# Fitting a nanobody to a Bacillaceae carbohydrate-binding protein

The site on this target, a carbohydrate-binding protein from Bacillaceae, poses a problem of mixed chemistry. Aromatic rings and glycines lie among hydroxyl groups and charged side chains, so a binder must cover nonpolar surface without stranding polar atoms away from water. Every structure and outcome here is a computer prediction, and none has been measured.

Target: MRYTPNNERSQTPIASDFQLHACEYSDARGVTSWQCGVGSFYPGSWIKFDNVNLSTGYNAFAVSYAATQSGSFDIRLGSPNGRLIGTVNYAPTAGWENYQWSGTPALDATAQGVHDIYIVSRAGAANLREFWFKNE

Starting nanobody: QVQLQESGGGLVQAGGSLRLSCAASGFTFGIESMGWYRQAPGKEREFVAAIWRDGDTFYADSVKGRFTISRDNAKNTVYLQMNSLKPEDTAVYYCAAVRIRGDNLYAYWGQGTQVTVSS

The two are predicted to dock like this:
């Protein structure tokens, strides 16, 4: 997978920050897609990424998004109702074309290794472009 | 330019039914989806239901099984059949249309129609 770093050196593997583009989902429910954006994202909507390597764990997450209301979404493993590893609460941006970063809400870094990742809307609606898995 | 006109709101007793309509005009290109939101006093606007160009539908959990969204593509009109209404369904119901412009997805809103469900 493109987002898995090569850690073949003699040192203990270190999880490098990596990016997923929203449009690179493998499956989805209740969304609208265009070019490399995903929108609608109503409560209960989700997008899935297959076989994401969380390596030794990530402790933070970021999203590039636009929204006209507050909302939230979960990061879950395995299924749309699977193990919760993080929640993003987002504020409105300056409009549907004004993307901003969500800050870096916490992820459960004990989630390690390869998983299917589900980004599941809890509230609101948003246009999404990029996700970053990060260590801070 | 883009106009969305809701109709069909009103006062109804709990357990009753209403059918909302929303006609879209002023679009020069296709609408990706249409849907309904609602807003009760003091609350944020919440999603109710959506229907895509291909006929796929999606509902908020709170209305699933009671509300049905449908569309007439030739008229760019969406309908919301609301059955088994409860007082908590009381809200202004807004029609929305969603389309892609350039590299962004936009929602366009109607003026709203009041639905009041008495106990």
């Amino acid at each position: 997978m493109r987002y898995t770093p090569n850690n073949e050196r003699s040192q203990t593997p270190i999880a490098s920050d990596f990016q997923l583009h929203a449009c690179e989902y493998s499956d989805a429910r209740g969304v609208t897609s265009w070019q490399c954006g995903v929108g609608s994202f109503y409560p209960g909507s989700w997008i899935k990424f297959d076989n994401v390597n969380l390596s030794t764990g990530y402790n933070a997450f970021a999203v590039s998004y636009a929204a006209t209301q507050s909302g939230s979404f979960d990061i879950r493993l395995g299924s749309p109702n699977g193990r919760l590893i993080g929640t993003v609460n987002y504020a409105p941006t300056a409009g549907w074309e004004n993307y901003q970063w969500s800050g870096t809400p916490a992820l459960d870094a004990t989630a390690q290794g390869v998983h299917d990742i589900y980004i599941v809307s809890r509230a609101g609606a948003a246009n999404l472009r990029e996700f970053w898995f990060k260590n801070e | 330019q883009v106009q969305l006109q809701e109709s069909g709101g009103g006062l109804v007793q709990a357990g009753g039914s209403l059918r909302l309509s929303c006609a879209a005009s002023g679009f020069t290109f296709g609408i990706e989806s249409m849907g309904w939101y609602r807003q009760a006093p003091g609350k944020e606007r919440e999603f109710v239901a959506a229907i895509w160009r291909d006929g796929d539908t999606f509902y908020a959990d709170s209305v699933k099984g009671r509300f049905t969204i449908s569309r007439d593509n030739a008229k760019n009109t969406v309908y919301l059949q609301m059955n088994s209404l409860k007082p908590e369904d009381t809200a202004v119901y807004y029609c929305a249309a969603v389309r892609i412009r350039g590299d962004n997805l936009y929602a366009y809103w109607g003026q709203g129609t009041q639905v009041t469900v008495s106990s």

Residues are numbered sequentially along each chain, without an antibody numbering scheme. Each mutant is made from, and compared with, the best design so far, called the template.

## 1. W52A

Mutant: W52A; predicted classification: affinity-reducing. In the binder's CDR2, W52 lies against target G30, V31 and Y42 and hydrogen-bonds to target T32. The alanine mutant cannot be placed reliably, but a methyl group probably leaves much of that surface uncovered. W52 stays.

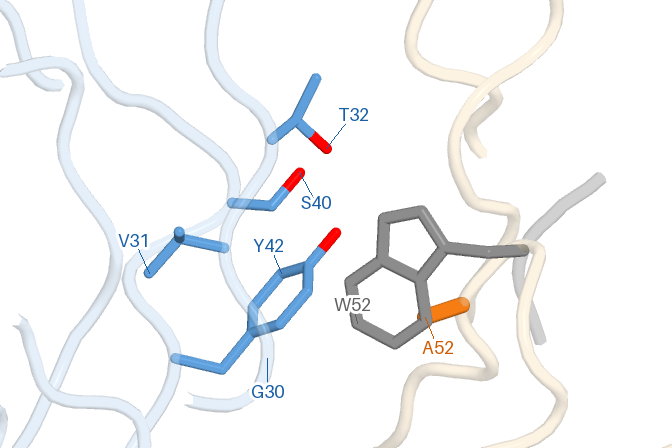
W52A beside target G30, V31, T32 and Y42, with the old side chain gray, the new one orange and target residues blue. These views use one predicted model apiece and draw its polar contacts as dashes; a bond that most other predictions lack is treated as absent in the text.

## 2. L105F

L105F is expected to weaken the complex greatly. In CDR3, L105 nestles against target T32, W34 and G39, with a backbone hydrogen bond to target N127. The mutant's pose is uncertain, so we can only suspect that a rigid ring fits poorly in this particular template. Leucine is kept.

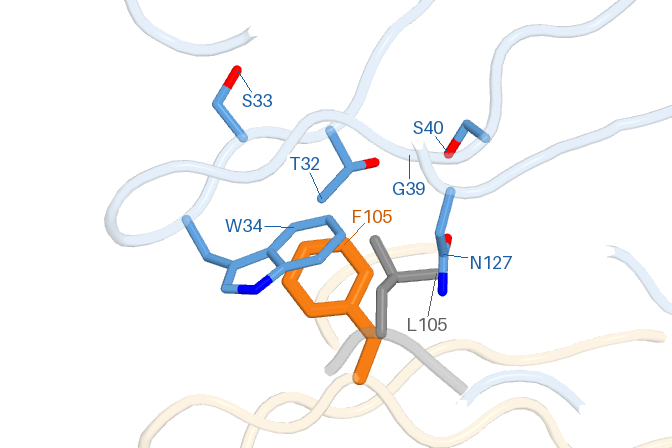
L105F laid onto the earlier design's pose, near target T32, W34, G39 and N127.

## 3. W52F

After W52F, the binder is predicted to hold the target more tightly than the template does. Phenylalanine gives up the hydrogen bond to target T32 but still covers G30, V31 and Y42, and adds S40.

Elsewhere, binder framework residue E44 gains contact with target Q69 and hydrogen bonding to S70. CDR3 loses its salt bridge to target R129, its backbone bond to N127, and the contact of binder N104 with target E97. The smaller ring may let the whole nanobody settle differently. W52F enters the template.

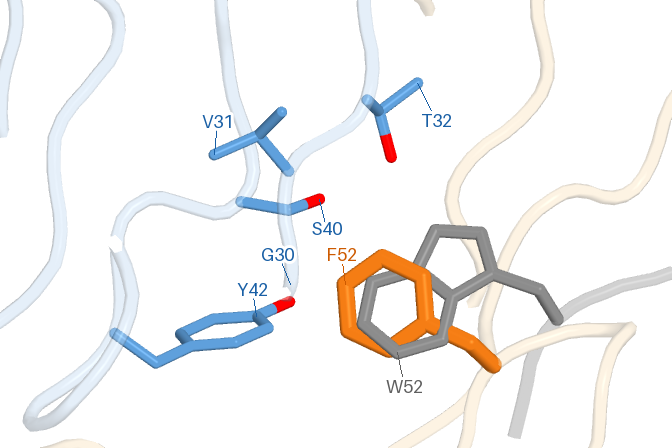
W52F with target G30, V31, T32, S40 and Y42.

## 4. D103S

Against the template, D103S likely loses on predicted binding. Both residues at this CDR3 position touch target Q35 and make a backbone hydrogen bond to target W34, so the contacts do not explain the loss. Aspartate may offer a longer-range attraction to target R129, and it is retained.

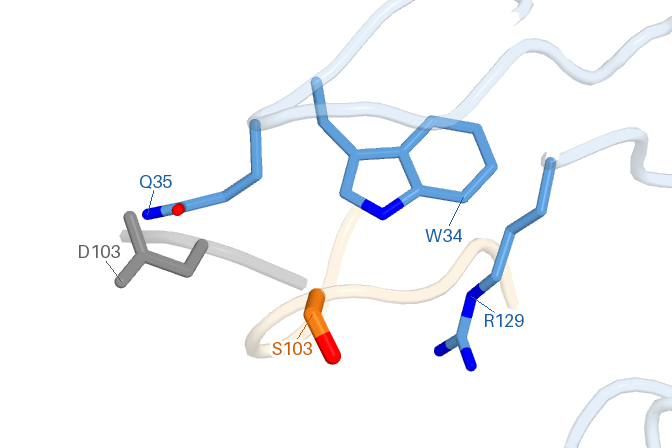
D103S with target W34, Q35 and R129.

## 5. L105M

With L105M in place, the binder outperforms the template in computed binding. Leucine touches target T32 and W34, whereas methionine touches only W34. Its flexible, sulfur-containing chain may suit the indole ring, though the contacts show no clear reason for the gain. L105M is carried forward.

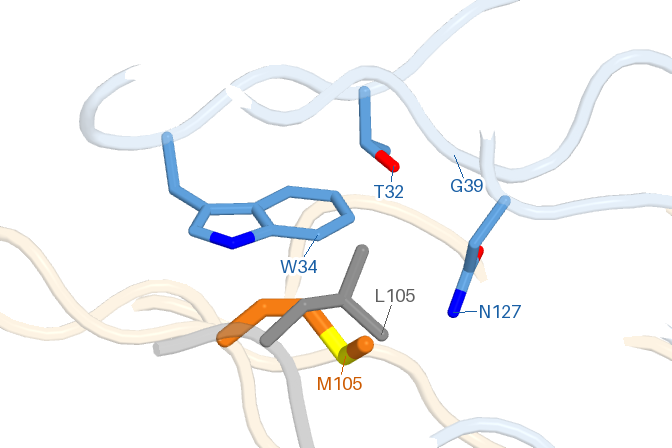
L105M with target T32, W34, G39 and N127.

## 6. S33N

S33N improves predicted binding. In CDR1, serine only grazes target T32, S40 and Y42. Asparagine reaches farther, hydrogen-bonding to S40 and Y42 and resting against the tyrosine. Pairing an amide with these polar residues plausibly outweighs the lost contact between binder E44 and target Q69. S33N joins the template.

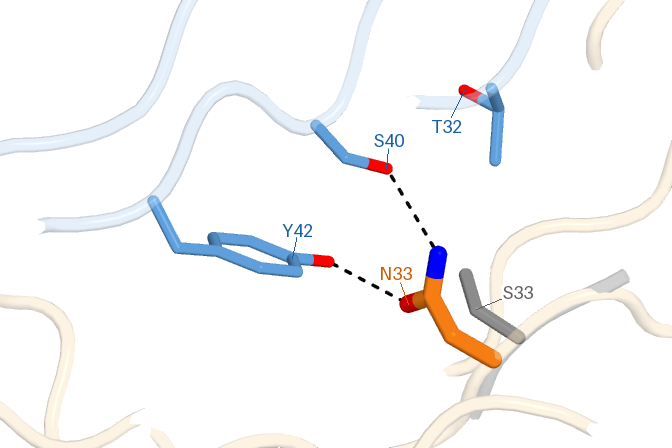
Binder mutation S33N with target T32, S40 and Y42.

## 7. I100Y

Mutant: I100Y; predicted classification: affinity-reducing. In CDR3, I100 leans on target W34. Tyrosine preserves that contact and adds a hydrogen bond to the backbone of target S33. Binder E44, F52 and M105 also gain contacts, but binder V98 parts from target T32. The bulky ring may shift the loop at a cost the gains do not repay. I100 stays.

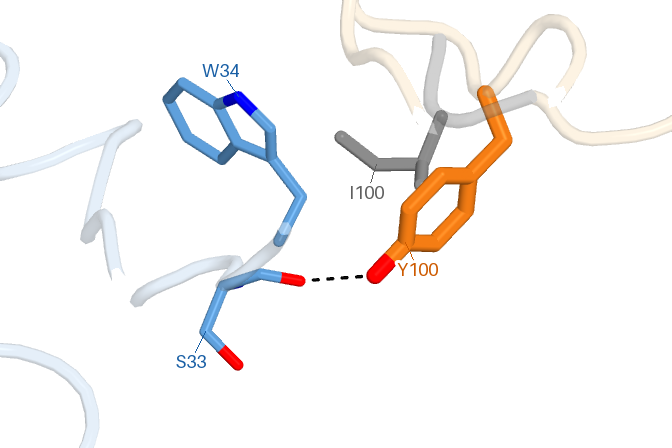
I100Y with target S33 and W34.

## 8. F58S

F58S is expected to weaken the complex severely. In CDR2, F58 spreads across target R29, G30, Y42 and G44, where the glycines leave backbone open to a flat ring. No dependable pose emerges for serine, which is probably too small and polar to cover this patch. The template is unchanged.

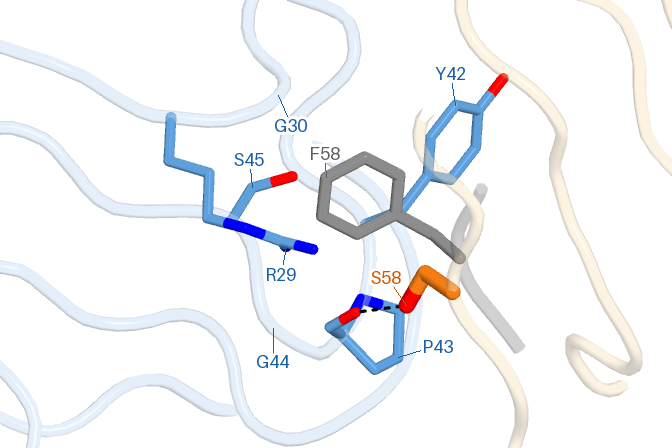
F58S with target R29, G30, Y42 and G44.

## 9. F58Q

After F58Q, the modelled binder holds the target far more loosely than the template does. Glutamine trades the ring's packing for hydrogen bonds to target S45 and the backbone of P43. Binder N33 and I100 gain contact with target T32, while N33 stops resting on target Y42. The new bonds apparently cannot replace aromatic coverage, and F58 remains.

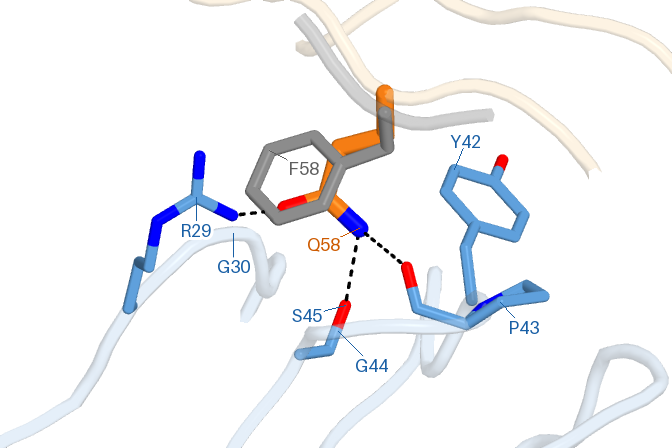
F58Q with target R29, Y42, P43 and S45.

## 10. Y59L

Against the template, Y59L likely ties on predicted binding. Either side chain at this CDR2 position merely brushes target P43, so there is probably little to gain or lose. The template keeps Y59.

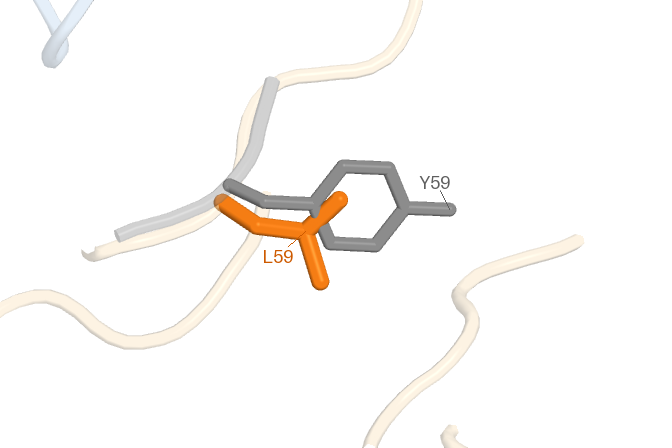
Y59L, with no target residue close enough to be drawn.

## 11. F58Y

With F58Y in place, the binder roughly matches the template in computed binding. Tyrosine preserves the ring's contacts and hydrogen-bonds to target R29 and the backbone of G30. Binder E44 and M105 also reach target Q69 and W96, respectively. The new bonds may only repay the cost of taking the hydroxyl out of water. F58 is kept.

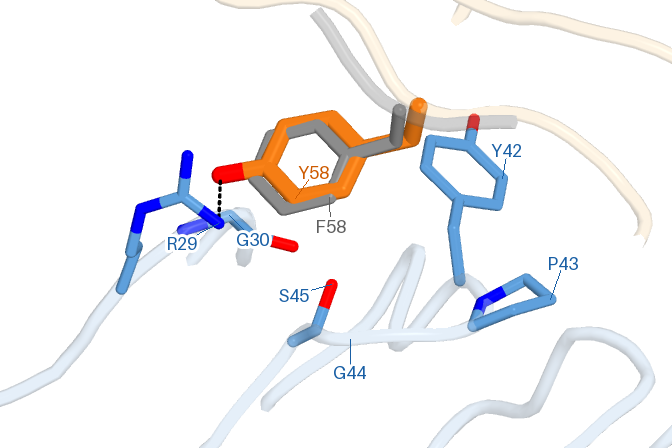
F58Y with target R29, G30, Y42 and G44.

## 12. M105F

M105F has no appreciable effect on predicted binding. Phenylalanine keeps contact with target W34 and adds W96 and N127, without evident benefit, so M105 stays. The same residue fares very badly in mutant 2. The template now carries W52F and S33N, which suggests that tolerance here depends on the rest of the interface.

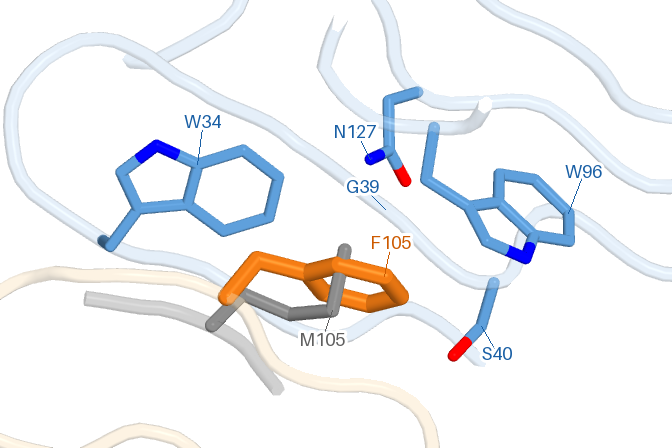
M105F with target W34, W96 and N127.

## 13. D56G

Mutant: D56G; predicted classification: strongly affinity-reducing. In CDR2, D56 forms a salt bridge with target R29. Glycine makes no lasting contact, although binder F58 picks up target S45. Losing the charge pair is the likeliest cause, and glycine may also loosen the loop. D56 is retained.

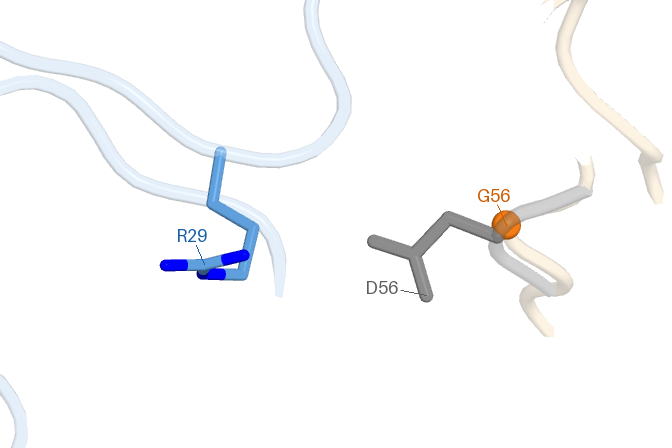
D56G with target R29.

## 14. F58W

F58W is expected to weaken the complex greatly. Tryptophan covers the same target residues as phenylalanine plus S45, and the binder gains contacts elsewhere with target T32 and W96. However, binder D56 loses its salt bridge to target R29, and binder N33 no longer rests on target Y42. The larger ring seems to disturb more valuable interactions than it creates. F58 stays.

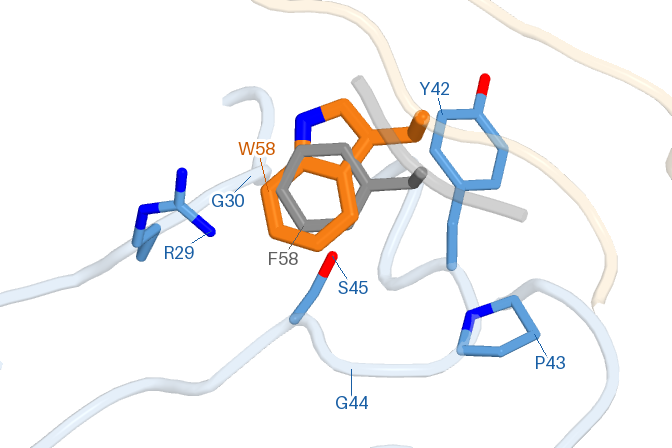
F58W with target R29, G30, Y42, G44 and S45.

## 15. I100P

After I100P, the binder is predicted to grip the target more loosely than the template does. Proline still meets target W34, and binder N104 gains target E97, but binder V98 leaves target T32. I100Y shares that loss, suggesting that isoleucine helps hold CDR3 in a favorable shape. I100 remains.

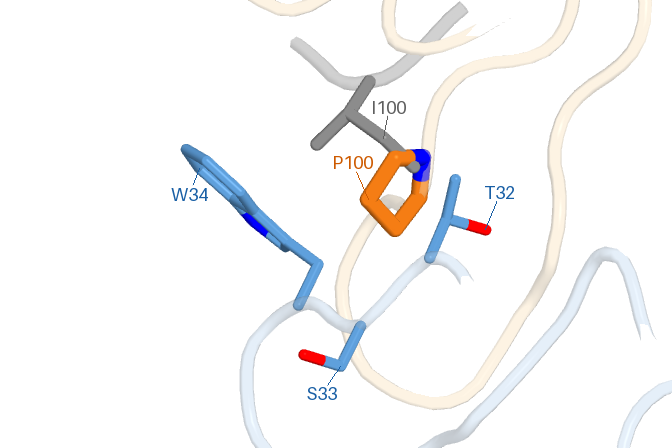
I100P with target T32, S33 and W34.

## 16. M105L

Against the template, M105L likely ties on predicted binding. Leucine touches target T32, G39 and S40 as well as W34. Nearby, binder I100 replaces V98 against target T32, binder D103 swaps target Q35 for a backbone bond to W34, and binder N104 meets target E97. Methionine's advantage in mutant 5 is not evident with S33N present, and the contacts do not say why. The template keeps M105.

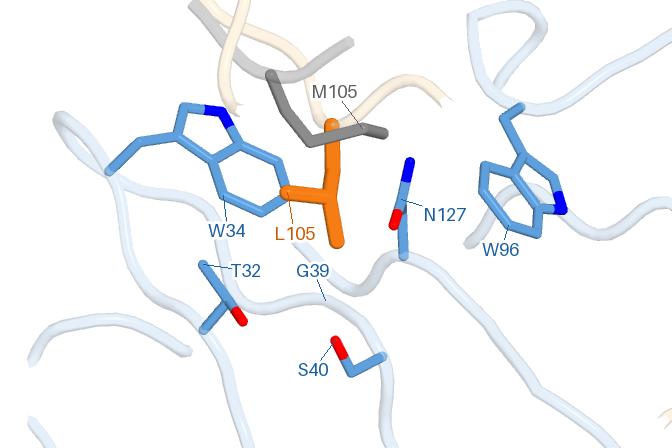
M105L with target T32, W34, G39 and S40.

## The resulting design

The best design overall carries S33N, W52F and L105M. It is predicted to bind far better than the starting nanobody, and its interface is modelled with confidence.

Final nanobody: QVQLQESGGGLVQAGGSLRLSCAASGFTFGIENMGWYRQAPGKEREFVAAIFRDGDTFYADSVKGRFTISRDNAKNTVYLQMNSLKPEDTAVYYCAAVRIRGDNMYAYWGQGTQVTVSS

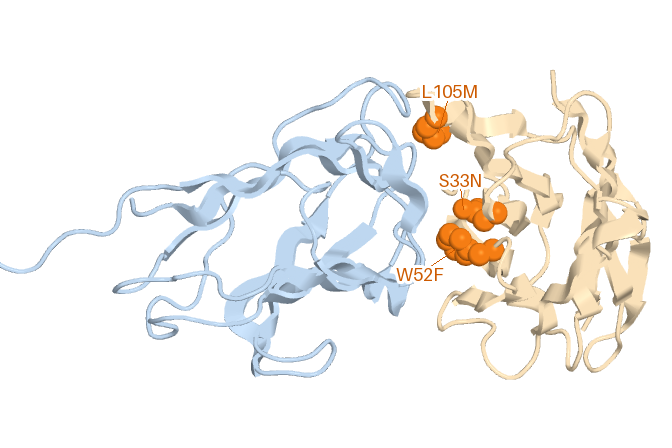
The whole final complex, with the target pale blue, the binder pale orange and side chains that differ from the start as orange spheres.

## What this target wants from a binder

The predictions favor medium-sized aromatic rings over target G30 and Y42: phenylalanine at binder position 52, and phenylalanine or tyrosine at 58. Binder F47 and A50 add packing around target Y42, while asparagine at binder position 33 supplies hydrogen bonds to target S40 and Y42. Aspartate is favored at binder position 56, opposite target R29.

Around target W34, the predictions favor isoleucine at binder position 100 and a hydrophobic residue at 105, where methionine, leucine and phenylalanine are comparable once binder F52 and N33 are present. Aspartate is preferred to serine at binder position 103, while peripheral position 59 tolerates leucine.

They argue against removing the ring at binder position 52 or 58, using tryptophan at either, dropping the charge at 56, or placing tyrosine or proline at 100. Extra contacts alone do not promise better predicted binding, especially when they displace existing ones.